Scientist: The target is a bacterial DUF2513 domain-containing protein, possibly just one domain of it, and the site is a largely helical surface. The binder is an antibody Fv.

Target: MERDMDLVRKVLIEVEKEDSCTGIQELKVDGYSREQISYHIMILDQAGLIKAKDFSNHNGSDWKAMHLTWQGHEFLEAAKDDEVWQKAKDTIKKKGGQIAFSVLKLLLIKIMEAKYLNQ

Starting design: VH: QVQLQQSGPDVVRPGVSVKISCKGSGYSINSVLIHWVKQSHAKSLEWIGVILPLSGATKYNQKFKGKAAITVDKSSSTAYLELARLTSEDSAIYYCASQDFITNNIYWGQGTSVTVSS VL: DIVLTQSPATLSVTPGDSVSLSCRASQTISSKLHWYQQKSHESPRLLIKYASQLVSGIPSRFSGSGSGTDFTLSINSVETEDFGMYFCQQVYSKPLTFGAGTKLELK

Structure prediction before any mutation:
């Protein structure tokens, strides 16, 4: 299953809304399957942007998000700006690939610096 | 409610440095820009520079390069302005101001008076 | 640097008067201009952002207009609490710059 960057952003936004130490009971994102959402929760936990818990069993993957990490909050502050996010997606598309979350964070911050500091 | 609390007034001799603090509350330090402004008298407001706390990157008014240094401590939500090699021309009130990314609202600290006295 | 010229330097009025304060930029700045009020011994207070957007909590007797180089702050029916300094600030390009201010005072 490939990483969907728009789903990454949407999951982080929903996790920020749901400040739950016991886990988000059901995280829904319109247009995405439960399997896609569970996969994205898993990779965001592995990247250290959220804390999540694995409830997977013989019926399939079932990852539940709990909360953003400090790094997740910092990533999301840059990713929340629609102009910054669209520019980052356009840059990735021109480069023809997926990039690591750590590299994506640096790209988002560089775009923010250009927007707010270089005029 | 957004509040910016600045350190108290300083009276110093020429040639020393001072460091002014600006502690923010009511917002995430990563969701704002922090500006610094000098007011020498009632009709003289000068923009010193700005920091993006998310990355620590700064932009300075060329007039204040070599005079001013802007930093931030994200763990305490505190921005700093350091003024070097003070002269009588540096005597002023110094303000910090936060600019929110989403609303573009701007909130000001109460100001810090710096007096350079021989 | 973009120079902002405010006029008049001082405006003496009686409460209830309506007034207009001018700010002119040395080049076009689109609508990227803010208006501040500063009362004696206080920090500046943002009134209007981006030429015409009234900040939440600011009385509706304040309004802003203009674009390009010519900007106006209007106060409809001045109240005694409105006396003080008024500054414009351009946010079009760095360094950000301020006008020298207009003093609004009791006649």
């Amino acid at each position: 299953m490939e990483r969907d960057m728009d789903l990454v952003r949407k999951v982080l936004i929903e996790v920020e809304k749901e400040d739950s130490c016991t886990g988000i009971q059901e995280l829904k994102v319109d247009g995405y399957s439960r399997e896609q959402i569970s996969y994205h929760i898993m990779i965001l936990d592995q990247a250290g942007l959220i804390k999540a818990k694995d409830f997977s069993n013989h019926n399939g993957s079932d990852w539940k998000a709990m909360h953003l990490t400090w790094q997740g909050h910092e990533f999301l502050e840059a990713a929340k700006d629609d102009e910054v996010w669209q520019k980052a997606k356009d840059t990735i598309k021109k480069k023809g690939g997926q990039i690591a979350f750590s590299v994506l964070k640096l790209l988002l911050i560089k775009i923010m610096e250009a927007k707010y500091l270089n005029q | 409610q957004v509040q910016l609390q600045q350190s108290g007034p300083d009276v110093v001799r020429p040639g020393v440095s001072v460091k002014i603090s600006c502690k923010g509350s009511g917002y995430s330090i990563n969701s704002v820009l922090i500006h610094w402004v000098k007011q020498s008298h009632a009709k003289s407001l000068e923009w010193i520079g700005v920091i993006l706390p998310l990355s620590g990157a700064t932009k300075y008014n060329q007039k204040f390069k070599g005079k001013a240094a802007i930093t931030v401590d994200k763990s305490s939500s505190t921005a700093y302005l350091e003024l070097a090699r003070l002269t009588s021309e540096d005597s002023a009130i110094y303000y910090c101001a936060s600019q929110d990314f989403i609303t573009n609202n701007i909130y000001w600290g109460q100001g810090t008076s710096v007096t350079v006295s021989s | 640097d973009i120079v902002l010229t405010q006029s008049p330097a001082t405006l003496s009025v009686t409460p209830g008067d309506s007034v207009s304060l001018s700010c002119r930029a040395s080049q076009t700045i689109s609508s990227k201009l803010h208006w501040y009020q500063q009362k004696s011994h206080e920090s500046p207070r943002l009134l209007i952002k981006y030429a015409s957007q009234l900040v939440s909590g600011i009385p509706s007797r304040f309004s802003g207009s203009g674009s390009g180089t010519d900007f106006t702050l209007s106060i409809n029916s001045v109240e005694t609490e409105d006396f003080g300094m008024y500054f414009c600030q351009q946010v079009y390009s760095k360094p950000l710059t301020f006008g020298a201010g207009t003093k609004l005072e009791l006649k």

Colleague: Numbering is sequential along each chain. Binder residues carry VH or VL, and the rest are the target's. Every structure and outcome here is computed, not measured.

Scientist: The first design combines VH A57P, VH F101V and VL S93R. The original residues contact E113, M112 plus Y116, and marginally Q119, respectively. Is affinity likely to rise or fall?

Colleague: Likely to fall sharply, with no reliable pose. Losing the aromatic ring may matter, but the replacements can't be separated. The starting design remains the parent.

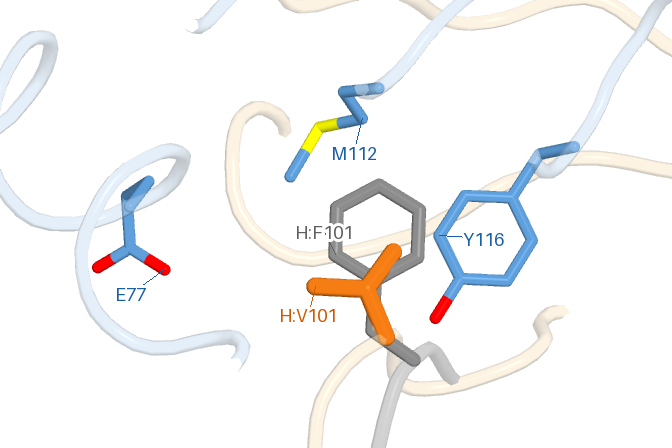
VH F101V near E77, M112 and Y116, with the old side chain gray, the new orange and target residues blue. Only one of the repeated predictions is pictured each time, with dashes for its possible hydrogen bonds; the text counts only contacts that most of the models share.

Scientist: Take VH L33F, L52V and S55I. VH L33 meets Y116, VH L52 lies against M112, E113 and L117, and VH S55 hydrogen-bonds to E113. Does the binder become less sticky?

Colleague: Yes, far less, by prediction. Its placement is uncertain, though isoleucine cannot make serine's side-chain hydrogen bond.

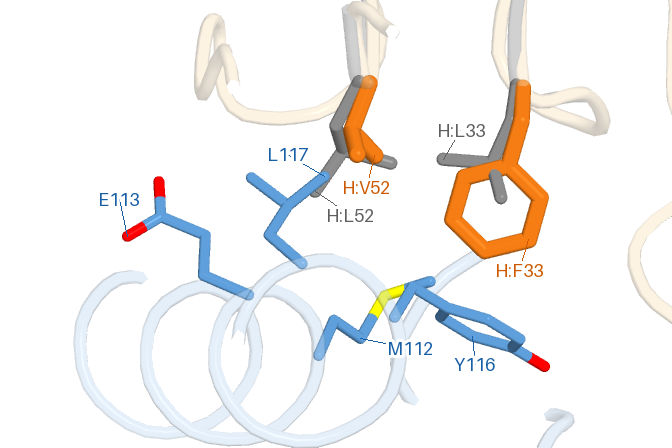
VH L52V and L33F on the parent's pose, near M112, E113, Y116 and L117.

Scientist: Is VH S31Y, L54P and N105D worth pursuing? VH S31 grazes E77, VH L54 touches E74, A78 and M112, and VH N105 has no lasting contact.

Colleague: No, predicted binding is much worse, without a dependable pose. Proline might distort CDR-H2.

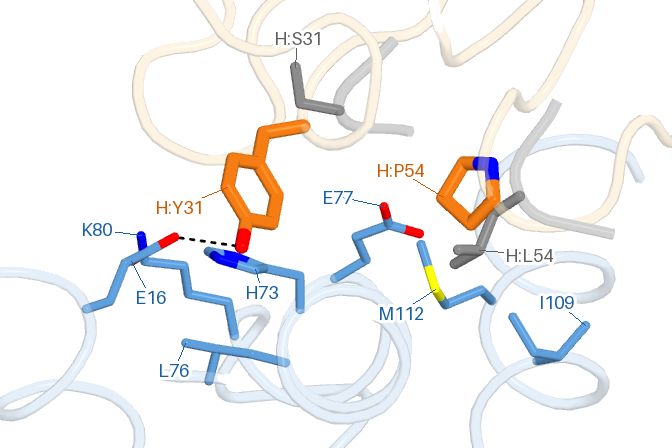
VH L54P and S31Y near E77, K80, I109 and M112.

Scientist: VH L33 rests on Y116, while VH S55 and A57 meet E113. Do VH L33Y, S55T and A57Y give the target a stronger partner?

Colleague: No, a far weaker one is predicted. No pose is trustworthy, but two tyrosines could crowd the interface.

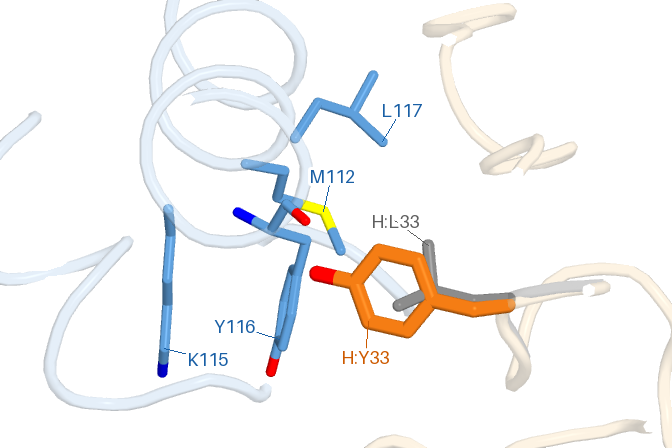
VH L33Y on the parent's pose, near M112, K115, Y116 and L117.

Scientist: Assume VH L52I, A57V and T58I. VH L52 covers M112, E113 and L117, VH A57 touches E113, and VH T58 brushes L117. Does binding drop?

Colleague: Yes, it's predicted to drop steeply, with no settled pose. Branching near the backbone may fit this loop poorly.

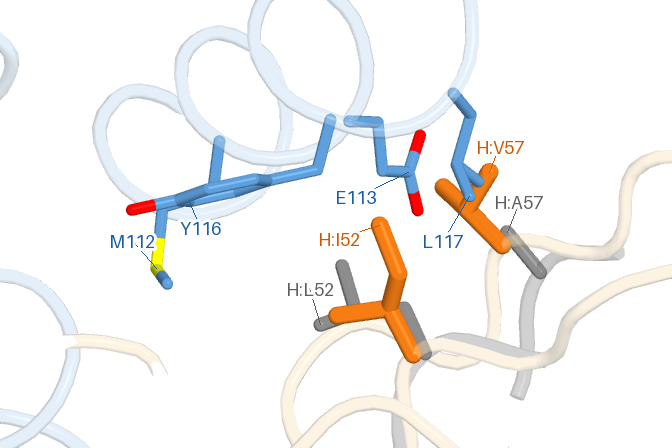
VH L52I and A57V on the parent's pose, near M112, E113 and L117.

Scientist: Assess VH S31E, S55E and K59G. VH S31 skims E77, VH S55 bonds to E113, and VH K59 skims L117.

Colleague: Likely to lose a great deal of affinity. The pose is unresolved, but both new glutamates could be repelled by the target's.

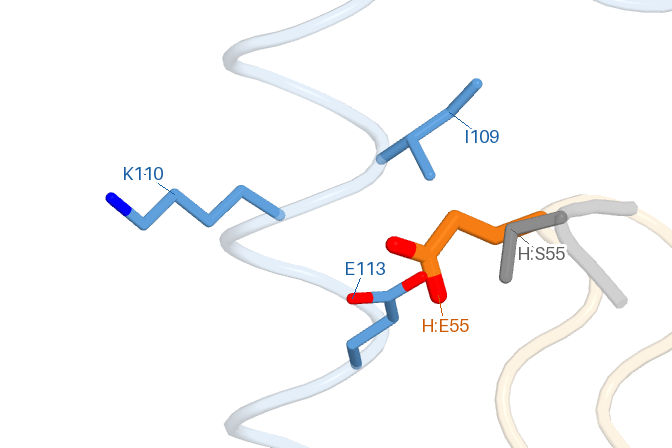
VH S55E on the parent's pose, near I109, K110 and E113.

Scientist: With VH L33F, K59R and F101T, is the binder less sticky? VH L33 and F101 both contact Y116, the latter also M112, and VH K59 just reaches L117.

Colleague: Yes, much less in the prediction, and without a convincing pose. Extra bulk at VH 33 or the missing ring at VH 101 could contribute.

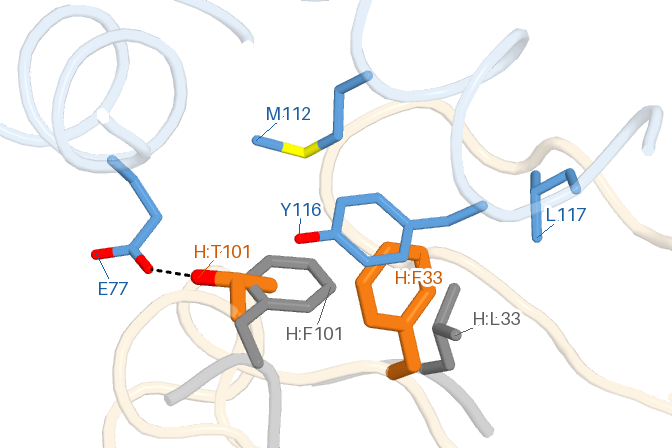
VH F101T and L33F near E77, M112, Y116 and L117.

Scientist: Is VH I102A, N104Q and I106V worth pursuing? None of these CDR-H3 residues holds a steady contact in the parent.

Colleague: Yes, it's predicted to bind better and becomes the parent. VH Q104 hydrogen-bonds to Y116, plausibly because glutamine reaches farther than asparagine. The other two still make no stable contact, though they might reshape the loop.

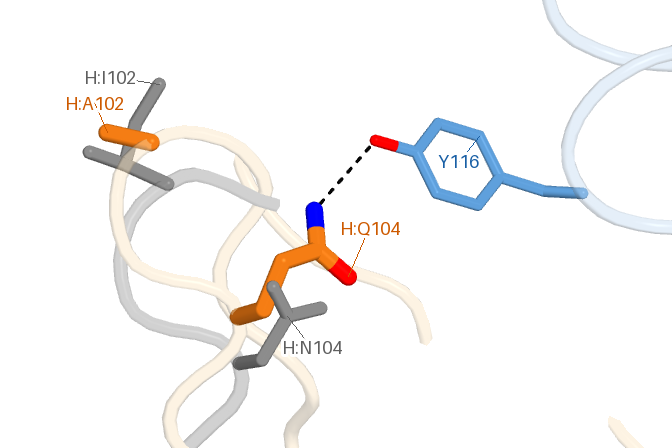
VH N104Q and I102A near Y116.

Scientist: Do VH V32T, VH L33V and VL K94H make a stronger partner? VH V32 has no consistent contact, VH L33 touches Y116, and VL K94 hydrogen-bonds to the backbones of Y116 and Q119.

Colleague: Yes, a stronger one by prediction, and this becomes the parent. VH T32 stays unengaged, VH V33 keeps Y116, and VL H94 trades those bonds for packing against L117. VH S28 gains a hydrogen bond to E77, and VH L54 settles against A78 and M112, while it and VH K74 lose E74. Perhaps the smaller valine lets the binder reseat, but no replacement is isolated.

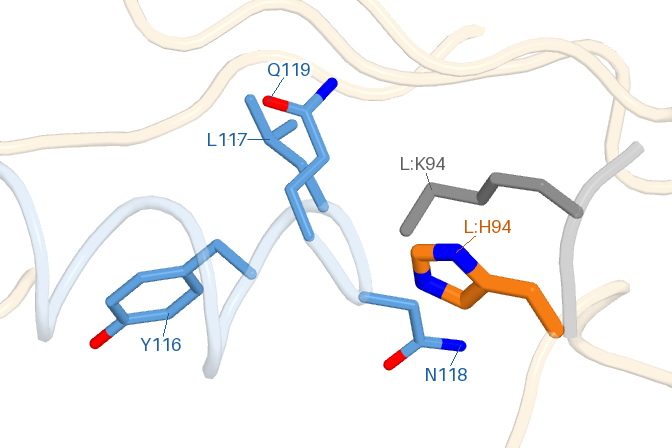
VL K94H near Y116, L117, N118 and Q119.

Scientist: Assume VH L54N, S55G and T58L. VH L54 lies on E77, A78 and M112, VH S55 bonds to E113, and VH T58 grazes L117. Does binding drop?

Colleague: Yes, it's predicted to drop. VH N54 touches I109 instead, VH G55 loses the bond, and VH L58 still only grazes L117. The loop probably misses both its hydrophobic cover and its hydroxyl.

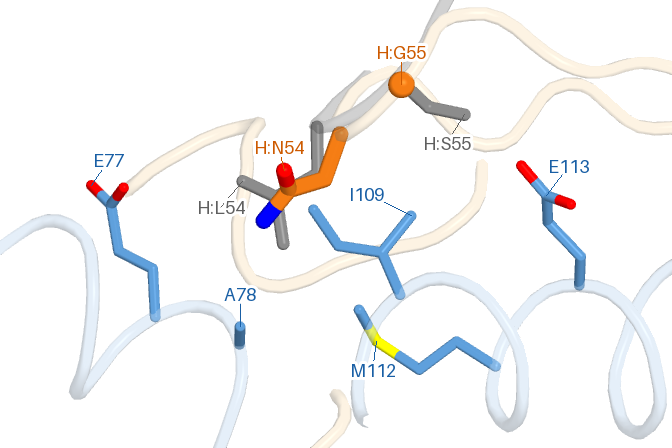
VH L54N and S55G near E77, A78, I109, M112 and E113.

Scientist: Assess VH L52F, S55V and A102Q. VH L52 spans M112, E113 and L117, VH S55 bonds to E113, and VH A102 brushes K80.

Colleague: Likely to lose affinity. VH F52 keeps all three neighbors, but VH V55 merely leans on E113, a poor exchange for a hydrogen bond to a carboxylate. VH Q102 contacts K80, while VH F101 loses K80 and VH L54 loses M112, suggesting disturbed packing.

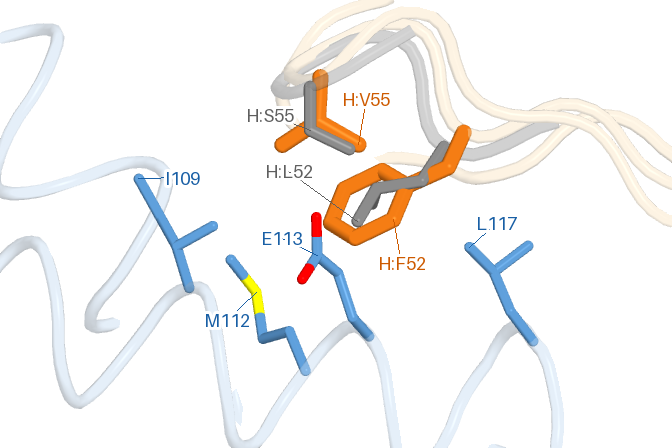
VH L52F and S55V near I109, M112, E113 and L117.

Scientist: Do VH S28Y, S55D and F101L make it less sticky? The serines bond to E77 and E113, respectively, and VH F101 contacts K80, D81, M112 and Y116.

Colleague: Yes, far less sticky, as modelled. VH Y28 hardly reaches E77, VH D55 puts negative charge beside E113, and VH L101 keeps only Y116. VH L52 also loses E113. Repulsion probably compounds the lost bonds and packing.

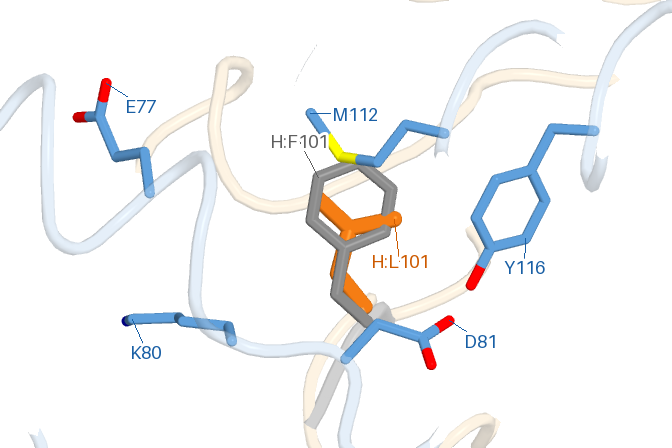
VH F101L near E77, K80, D81, M112 and Y116.

Scientist: Is VH Q99H, VH A102S and VL H94P worth pursuing? The parent's residues touch Y116, K80 faintly, and L117, respectively.

Colleague: Not for binding, which is predicted to be about unchanged, so the parent stays. VH H99 and S102 keep those contacts, VL P94 moves to N118, and VH L52 loses L117. These positions seem to tolerate some variation.

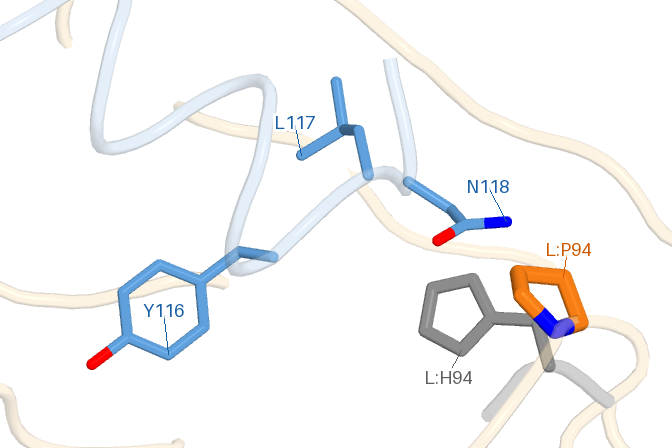
VL H94P near Y116, L117 and N118.

Scientist: Do VH V33L, F101L and A102Y give a stronger partner? VH V33 meets Y116, VH F101 spans K80, D81, M112 and Y116, and VH A102 skims K80.

Colleague: No, a weaker one is predicted. VH L33 retains Y116, VH L101 holds only M112 and Y116, and VH Y102 finds no steady partner. The E74 contacts return, while VH S28 and N30 lose E77 and VH L52 loses L117. Leucine at VH 33 may restore the earlier seating, though the missing ring could also matter.

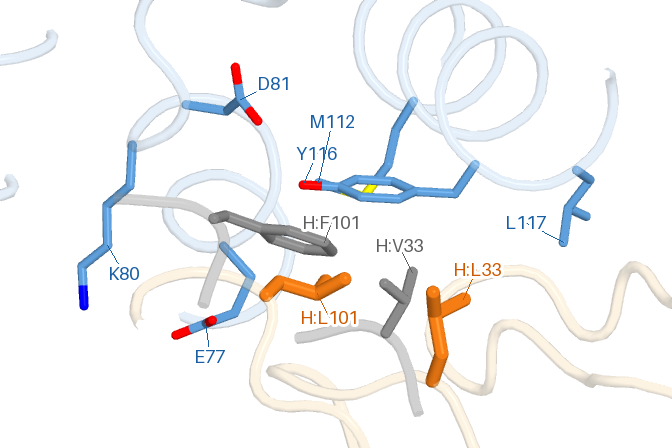
VH F101L and V33L near K80, D81, M112 and Y116.

Scientist: Which design is best overall?

Colleague: The one carrying VH V32T, L33V, I102A, N104Q and I106V with VL K94H. It's predicted to bind far better than the start, with a confident interface.

Final design: VH: QVQLQQSGPDVVRPGVSVKISCKGSGYSINSTVIHWVKQSHAKSLEWIGVILPLSGATKYNQKFKGKAAITVDKSSSTAYLELARLTSEDSAIYYCASQDFATQNVYWGQGTSVTVSS VL: DIVLTQSPATLSVTPGDSVSLSCRASQTISSKLHWYQQKSHESPRLLIKYASQLVSGIPSRFSGSGSGTDFTLSINSVETEDFGMYFCQQVYSHPLTFGAGTKLELK

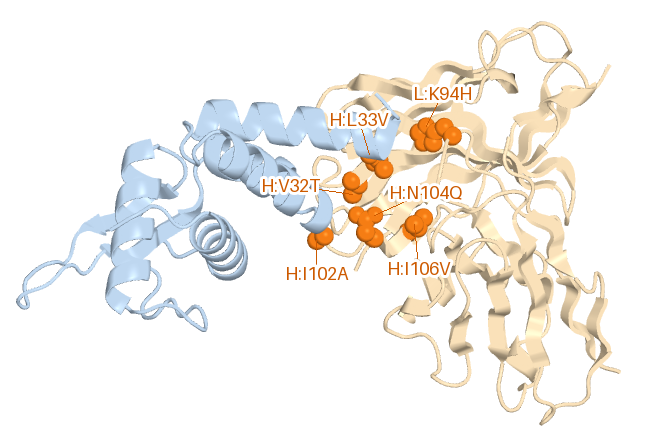
The final complex, target pale blue and binder pale orange, with changed side chains as orange spheres.

Scientist: What does this target want from a binder?

Colleague: The predictions favor hydrophobic cover around M112, Y116 and L117: leucines at VH 52 and 54, compact valine at VH 33 and phenylalanine at VH 101. They favor hydrogen-bond donors alongside, with VH S28 facing E77, VH S55 facing E113, and VH Q104 reaching D81 and Y116. VL 94 appears more flexible in its requirements.

They disfavor acids near E113, aromatics at VH 33, smaller residues at VH 101 and replacing VH S55. Because replacements always come in groups, each preference is an inference.